Reshaping a minibinder's interface with a LytTR family regulator

The target is a LytTR family transcriptional regulator from Parabacteroides, or possibly just one domain of it. The binding site combines two helical stretches with neighbouring loops and strands, and the binder is a helical protein of 94 residues.

Target sequence: MEILILKENSFVCSHKGGLVTFSYEDLVSIECEKPLIRLRLNEMTISIKTTLCNIENHLDVFFVRVNRQVIVNMKYAIQIISNPKEDRIQLKNGLEYKISERKKRNVRLSFLQYV

Starting binder: SLAEEARELYEGASPYQFLLQMMYRHPEESLRLLSEALRRYGDEEAREAYERLRRRIEAARGAASAEIRSALRPLPDRILEALARRLYEAIQAQ

Modelled complex:
């Protein structure tokens, strides 16, 4: 049985036959791979069946959508890498994500504001 | 520019996130513009929601995201959309 409970500042979900809880602020990034949302924490990844919309309204200002599929916690961001073809954002845990063209300005402003 | 920043946020985020970001980044301008817009075009429920939001932001000395989140979260989606639309339109009209 799969469980997901979204509380004000934390969530509870099924993981490996048990239940785990985390603060939303422990999330490094959130990836949408329909029909699943992948929650990336520092040392684990949780896959759950929900939508980005369900989670998004529980997130603080430093969580920023970088493309259609990914929300990044700017507290874990190290660098924005610019090149002629695409921009990417690099996180402390080694993950990198593409920054979509129409989100470039907001991602840069958010990086400067919240890192 | 503020208009361009708001456009990218408004088109790319939920009404909740748009309001949260604008109130956090630009609290004085957002509150002023929204107050003016709601005085002219808002309904009573939207005005009451705005007044609670304003008081909490001012009590928190302007930029406490936790207070803004707490004030926005209980609002119905229709009110969030109304507030976001009025603020967005006011920003674009400047």

At the outset, the binder's first helix lies near target K103 and R105. Its second runs from target E56 past D60 and V61 to Y114, and its fifth faces target E8, N9 and D60. All structures and binding outcomes here are computed predictions, not laboratory measurements. Each variant makes one replacement in the binder and is compared with the reference, the best design up to that point.

1. L20F, in the second helix, is predicted to weaken binding. Phenylalanine rests against target D60 and V61 just as leucine does, but binder R69 loses its packing against D60. The larger, rigid ring may fit less comfortably in this shared space. Leucine stays.

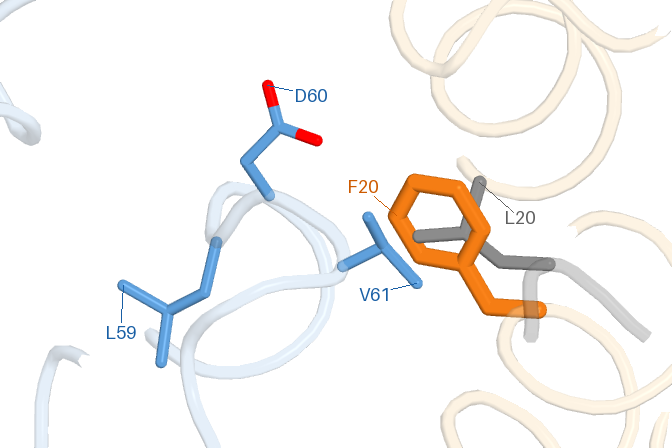
L20F beside target L59, D60 and V61, with the old side chain in gray, the new one in orange and target residues in blue. These views use one predicted model apiece and draw its polar contacts as dashes; a bond that most other predictions lack is treated as absent in the text.

2. With S65G, in the fifth helix, predicted affinity falls. Serine hydrogen-bonds to target D60 and packs against V61, whereas glycine hardly reaches either. Binder R69 also loses its salt bridge to D60, and new hydrogen bonds from binder R69 and S70 to target E8 apparently fail to compensate. Glycine's tendency to loosen helices could add to the cost.

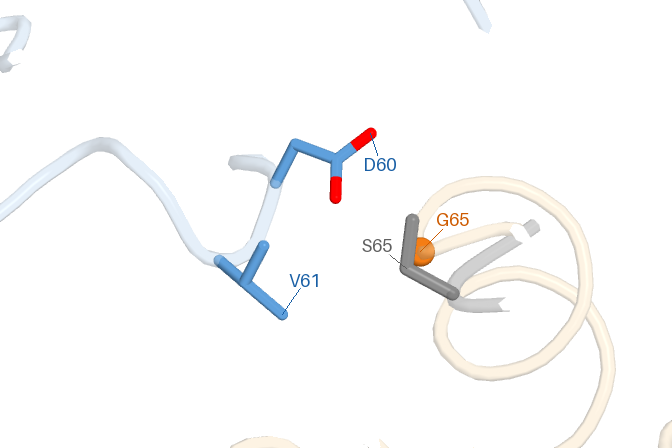
S65G with target D60 and V61.

3. E4H, in the first helix, leaves the ranking about the same. Both glutamate and histidine only graze target R105, so there seems little to lose here. Binder R69 picks up a hydrogen bond to the backbone of target E8, without evident benefit, and the reference is unchanged.

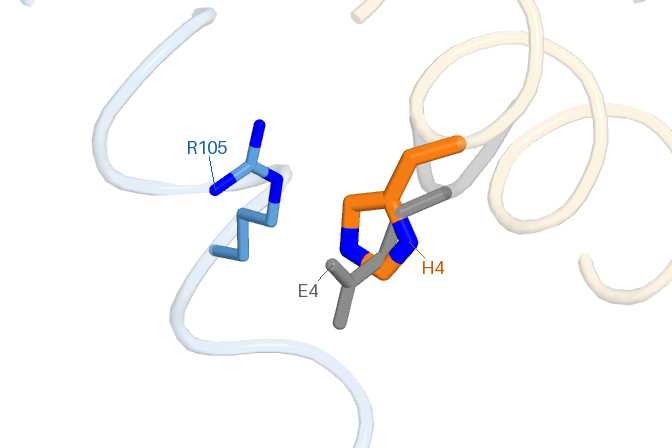
E4H with target R105.

4. E8D, one turn along the binder's first helix, is predicted to strengthen binding. Glutamate only packs against target R105, while aspartate keeps that contact and forms a salt bridge. Being one carbon shorter probably places its negative charge better against the arginine. Binder R69 again gains a hydrogen bond to the backbone of target E8. This variant becomes the reference.

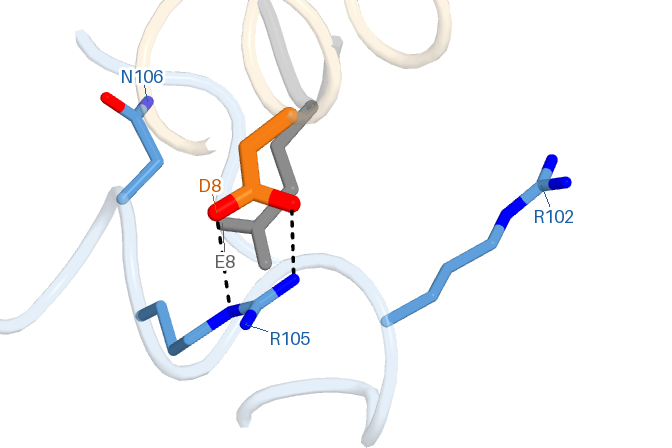
E8D with target R102, R105 and N106.

5. Y16M, in the second helix, ranks worse. Tyrosine lies against target E56 and N57 and hydrogen-bonds to the N57 backbone. Methionine retains only the packing on N57, having neither a broad ring nor a hydroxyl. Elsewhere, binder L20 and R69 lose their packing on target D60, and binder L9 on target N106, suggesting a wider loosening.

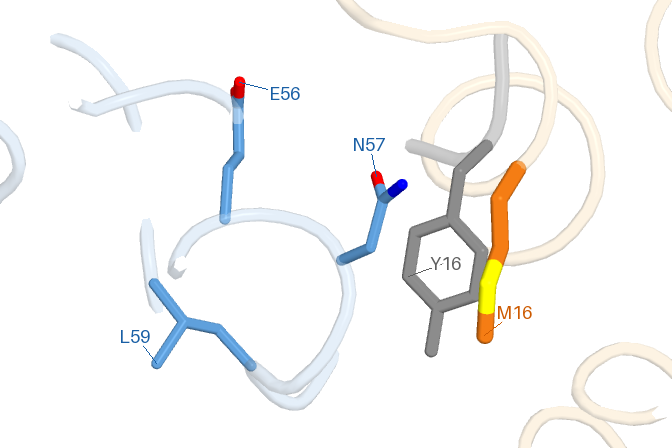
Y16M with target E56, N57 and L59.

6. R73A, in the fifth helix, has little effect on predicted affinity. Arginine packs against target E8 and forms a salt bridge with it, while alanine makes no lasting contact. The charge pair therefore looks dispensable, perhaps because water competes well for both partners. The reference keeps arginine.

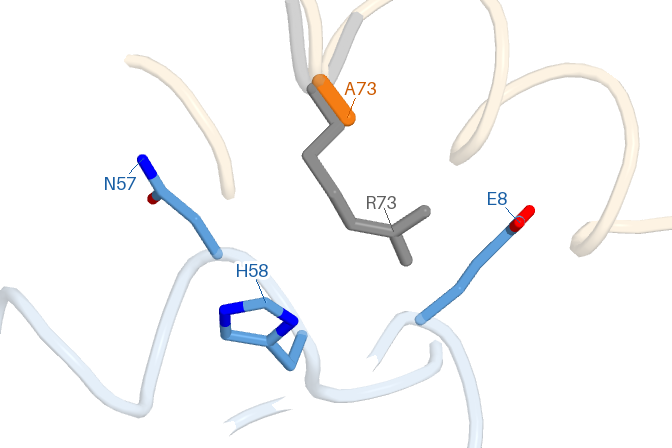
R73A with target E8, N57 and H58.

7. S70Y, also in the fifth helix, ranks level with the reference. Tyrosine preserves serine's hydrogen bond to target E8 and adds packing against it. Binder Q17 gains contact with target E56, but binder R69 loses its hydrogen bond to the backbone of target E8. These shifts may cancel, and the replacement is not kept.

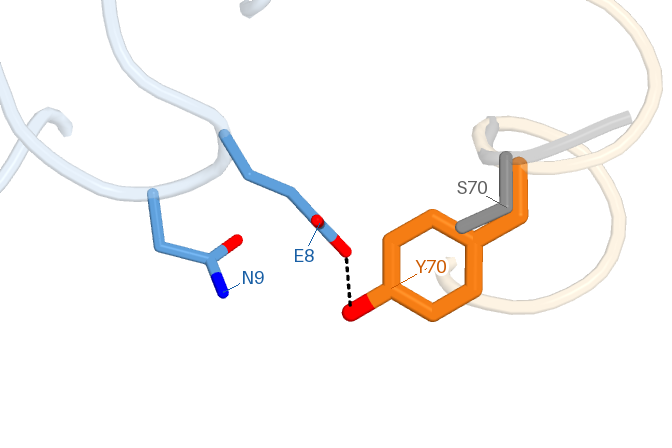
S70Y with target E8 and N9.

8. S65T neither stabilizes nor destabilizes the predicted complex appreciably. Unlike glycine, threonine keeps the hydrogen bond to target D60 and the packing on V61, and it now packs on D60 too. Binder L9 and R25 lose contacts with target N106, as does binder Q17 with the E56 backbone. Serine stays, though either small hydroxyl side chain seems to serve.

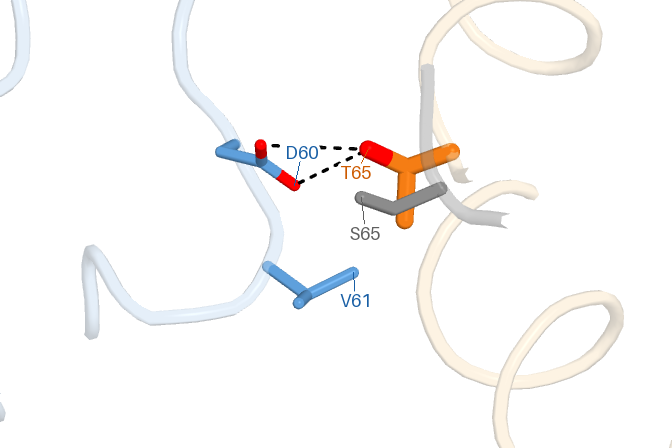
S65T with target D60 and V61.

9. Y16S is predicted to destabilize the complex. Serine scarcely reaches target N57, giving up tyrosine's packing and its hydrogen bond to the target backbone. Binder R69 loses its packing on target D60, although binder Q17 gains some on E56. Together with the methionine result, this suggests that neither a hydroxyl nor a flexible nonpolar chain substitutes for tyrosine's shape and reach.

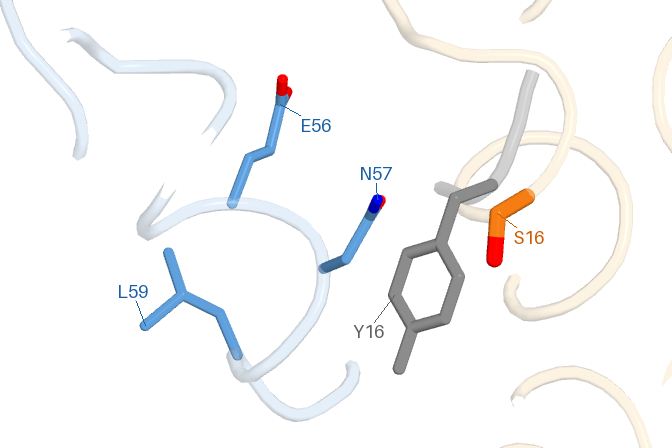
Y16S with target E56, N57 and L59.

10. Predicted affinity falls with E5L, in the first helix. Glutamate packs against target L109, and leucine might seem a natural partner for that nonpolar residue. Instead it loses the contact and only brushes target R105 and N106, while binder L9 comes away from N106. Removing a negative charge near R105 may also contribute. Glutamate is retained.

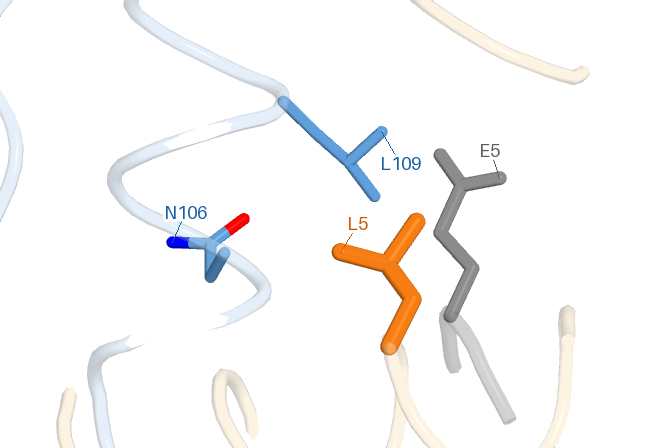
E5L with target N106 and L109.

11. E4M makes no clear difference to the ranking. Methionine settles against target R105, which glutamate only skims, yet the added contact brings no predicted gain. As with histidine, this position appears tolerant, and the reference stands.

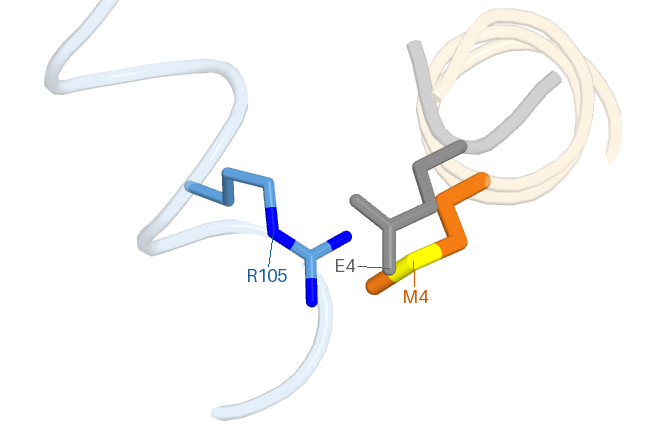
E4M with target R105.

12. R25A, in the second helix, is predicted to weaken binding sharply. Arginine hydrogen-bonds to target N106, S110 and Y114, using its long side chain and branched polar tip to reach successive turns of the target helix. Alanine holds none of them, and binder L9 also loses its packing on N106. The size of the drop suggests that this network anchors the interface.

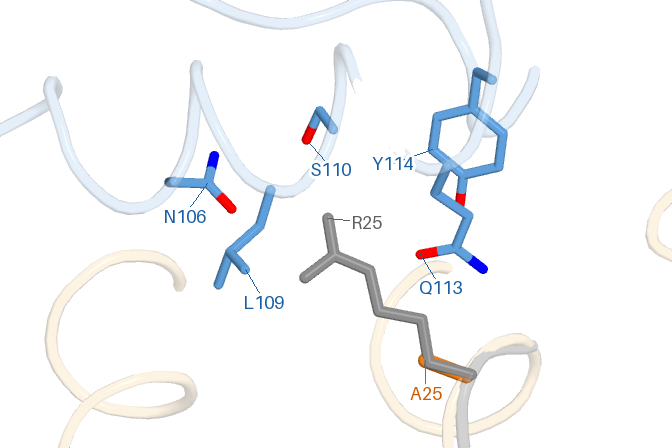
R25A with target N106, L109, S110, Q113 and Y114.

13. D8Q ranks worse. Glutamine still packs against target R105 but, being neutral, cannot form aspartate's salt bridge. The original glutamate also packed without bridging, so the advantage here seems to require both a negative charge and the right length. Aspartate stays.

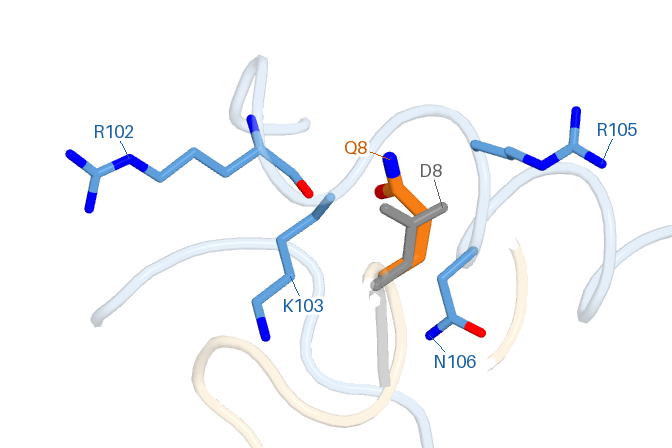
D8Q with target R102, K103, R105 and N106.

14. R73M is predicted to stabilize the complex. Methionine gives up the salt bridge to target E8 but keeps the packing and extends it to target H58. Since alanine showed no cost for losing the charge, this added nonpolar contact is a plausible source of the gain. Other contacts shift too: binder Y16 moves its hydrogen bond from the backbone of target N57 to that of L59, binder Q17 loses its bond to the E56 backbone, and binder R69 loses its salt bridge to D60. This is the new reference.

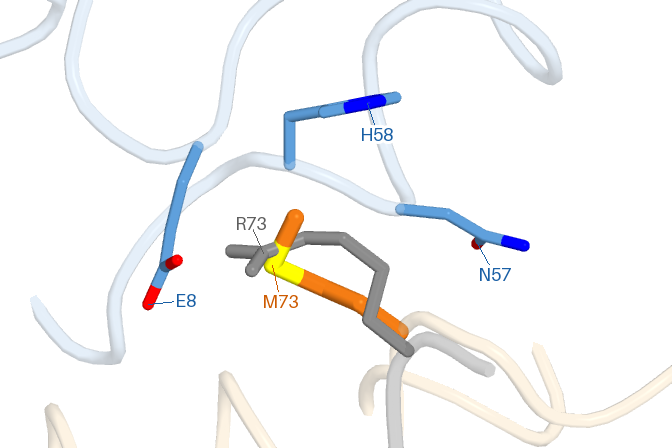
R73M with target E8, N57 and H58.

15. With Q17N, in the second helix, predicted affinity rises. Glutamine by now only grazes target E56, L59, D60 and F63, and the shorter asparagine brushes just E56 and F63. Farther away, binder E4 gains a salt bridge to target R105. The local contacts do not explain the improvement, but asparagine is carried forward.

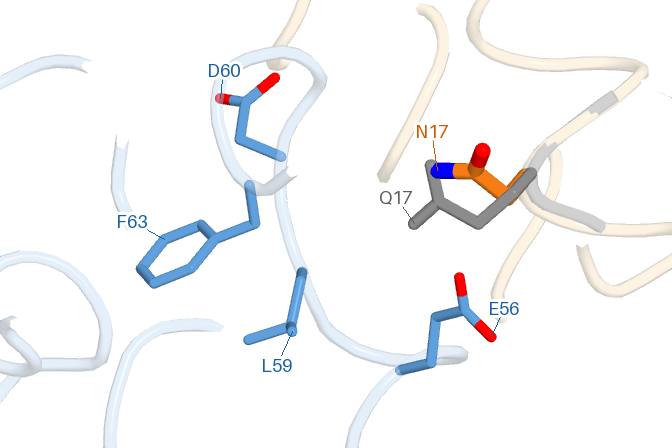
Q17N with target E56, L59, D60 and F63.

16. S70A ranks about even with the reference. Alanine loses serine's hydrogen bond to target E8 and hardly contacts it, while binder E4 gains packing on target R105. With tyrosine also making little difference, position 70 seems to contribute little. Serine remains.

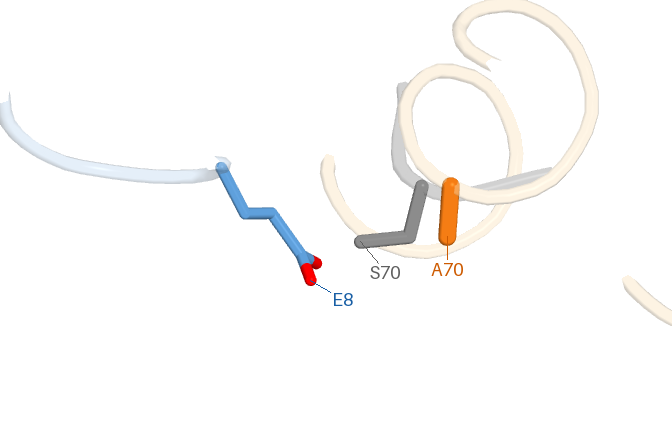
S70A with target E8.

The best design overall carries E8D/Q17N/R73M. It ranks far better than the starting binder, and its interface is predicted with confidence.

Final binder: SLAEEARDLYEGASPYNFLLQMMYRHPEESLRLLSEALRRYGDEEAREAYERLRRRIEAARGAASAEIRSALMPLPDRILEALARRLYEAIQAQ

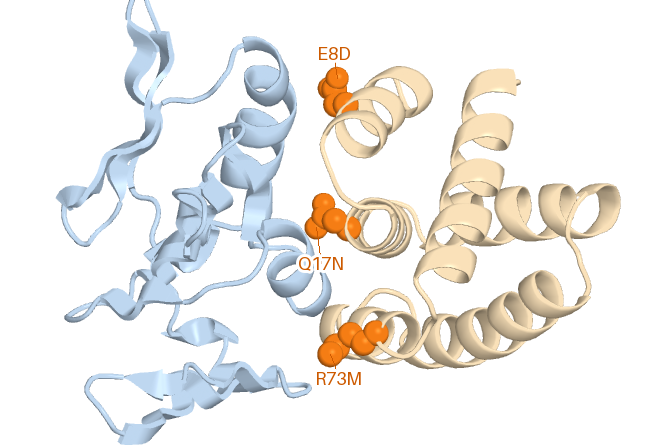
The whole final complex, with the target in pale blue, the binder in pale orange and side chains that differ from the start as orange spheres.

What does this target want? The predictions most strongly favor keeping arginine at binder position 25, facing target N106, S110 and Y114. They also favor tyrosine at 16 against target E56 and N57, and leucine over phenylalanine at 20 against D60 and V61. Binder Q21 and Y24 contact target V61 and Y114, and binder R69 reaches the loops around target N9 and D60, but these positions were never varied.

Around that core, the predictions favor aspartate at binder position 8 for target R105, serine or threonine at 65 for target D60, and methionine at 73 for target E8 and H58. Glutamate is preferred to leucine at 5, and asparagine to glutamine at 17, the latter for unclear reasons. Positions 4 and 70 tolerate the replacements tried. On this computed evidence, avoid trimming R25, removing the ring of Y16, neutralizing D8, putting glycine at 65, or assuming that a bulkier or more nonpolar side chain will fit better.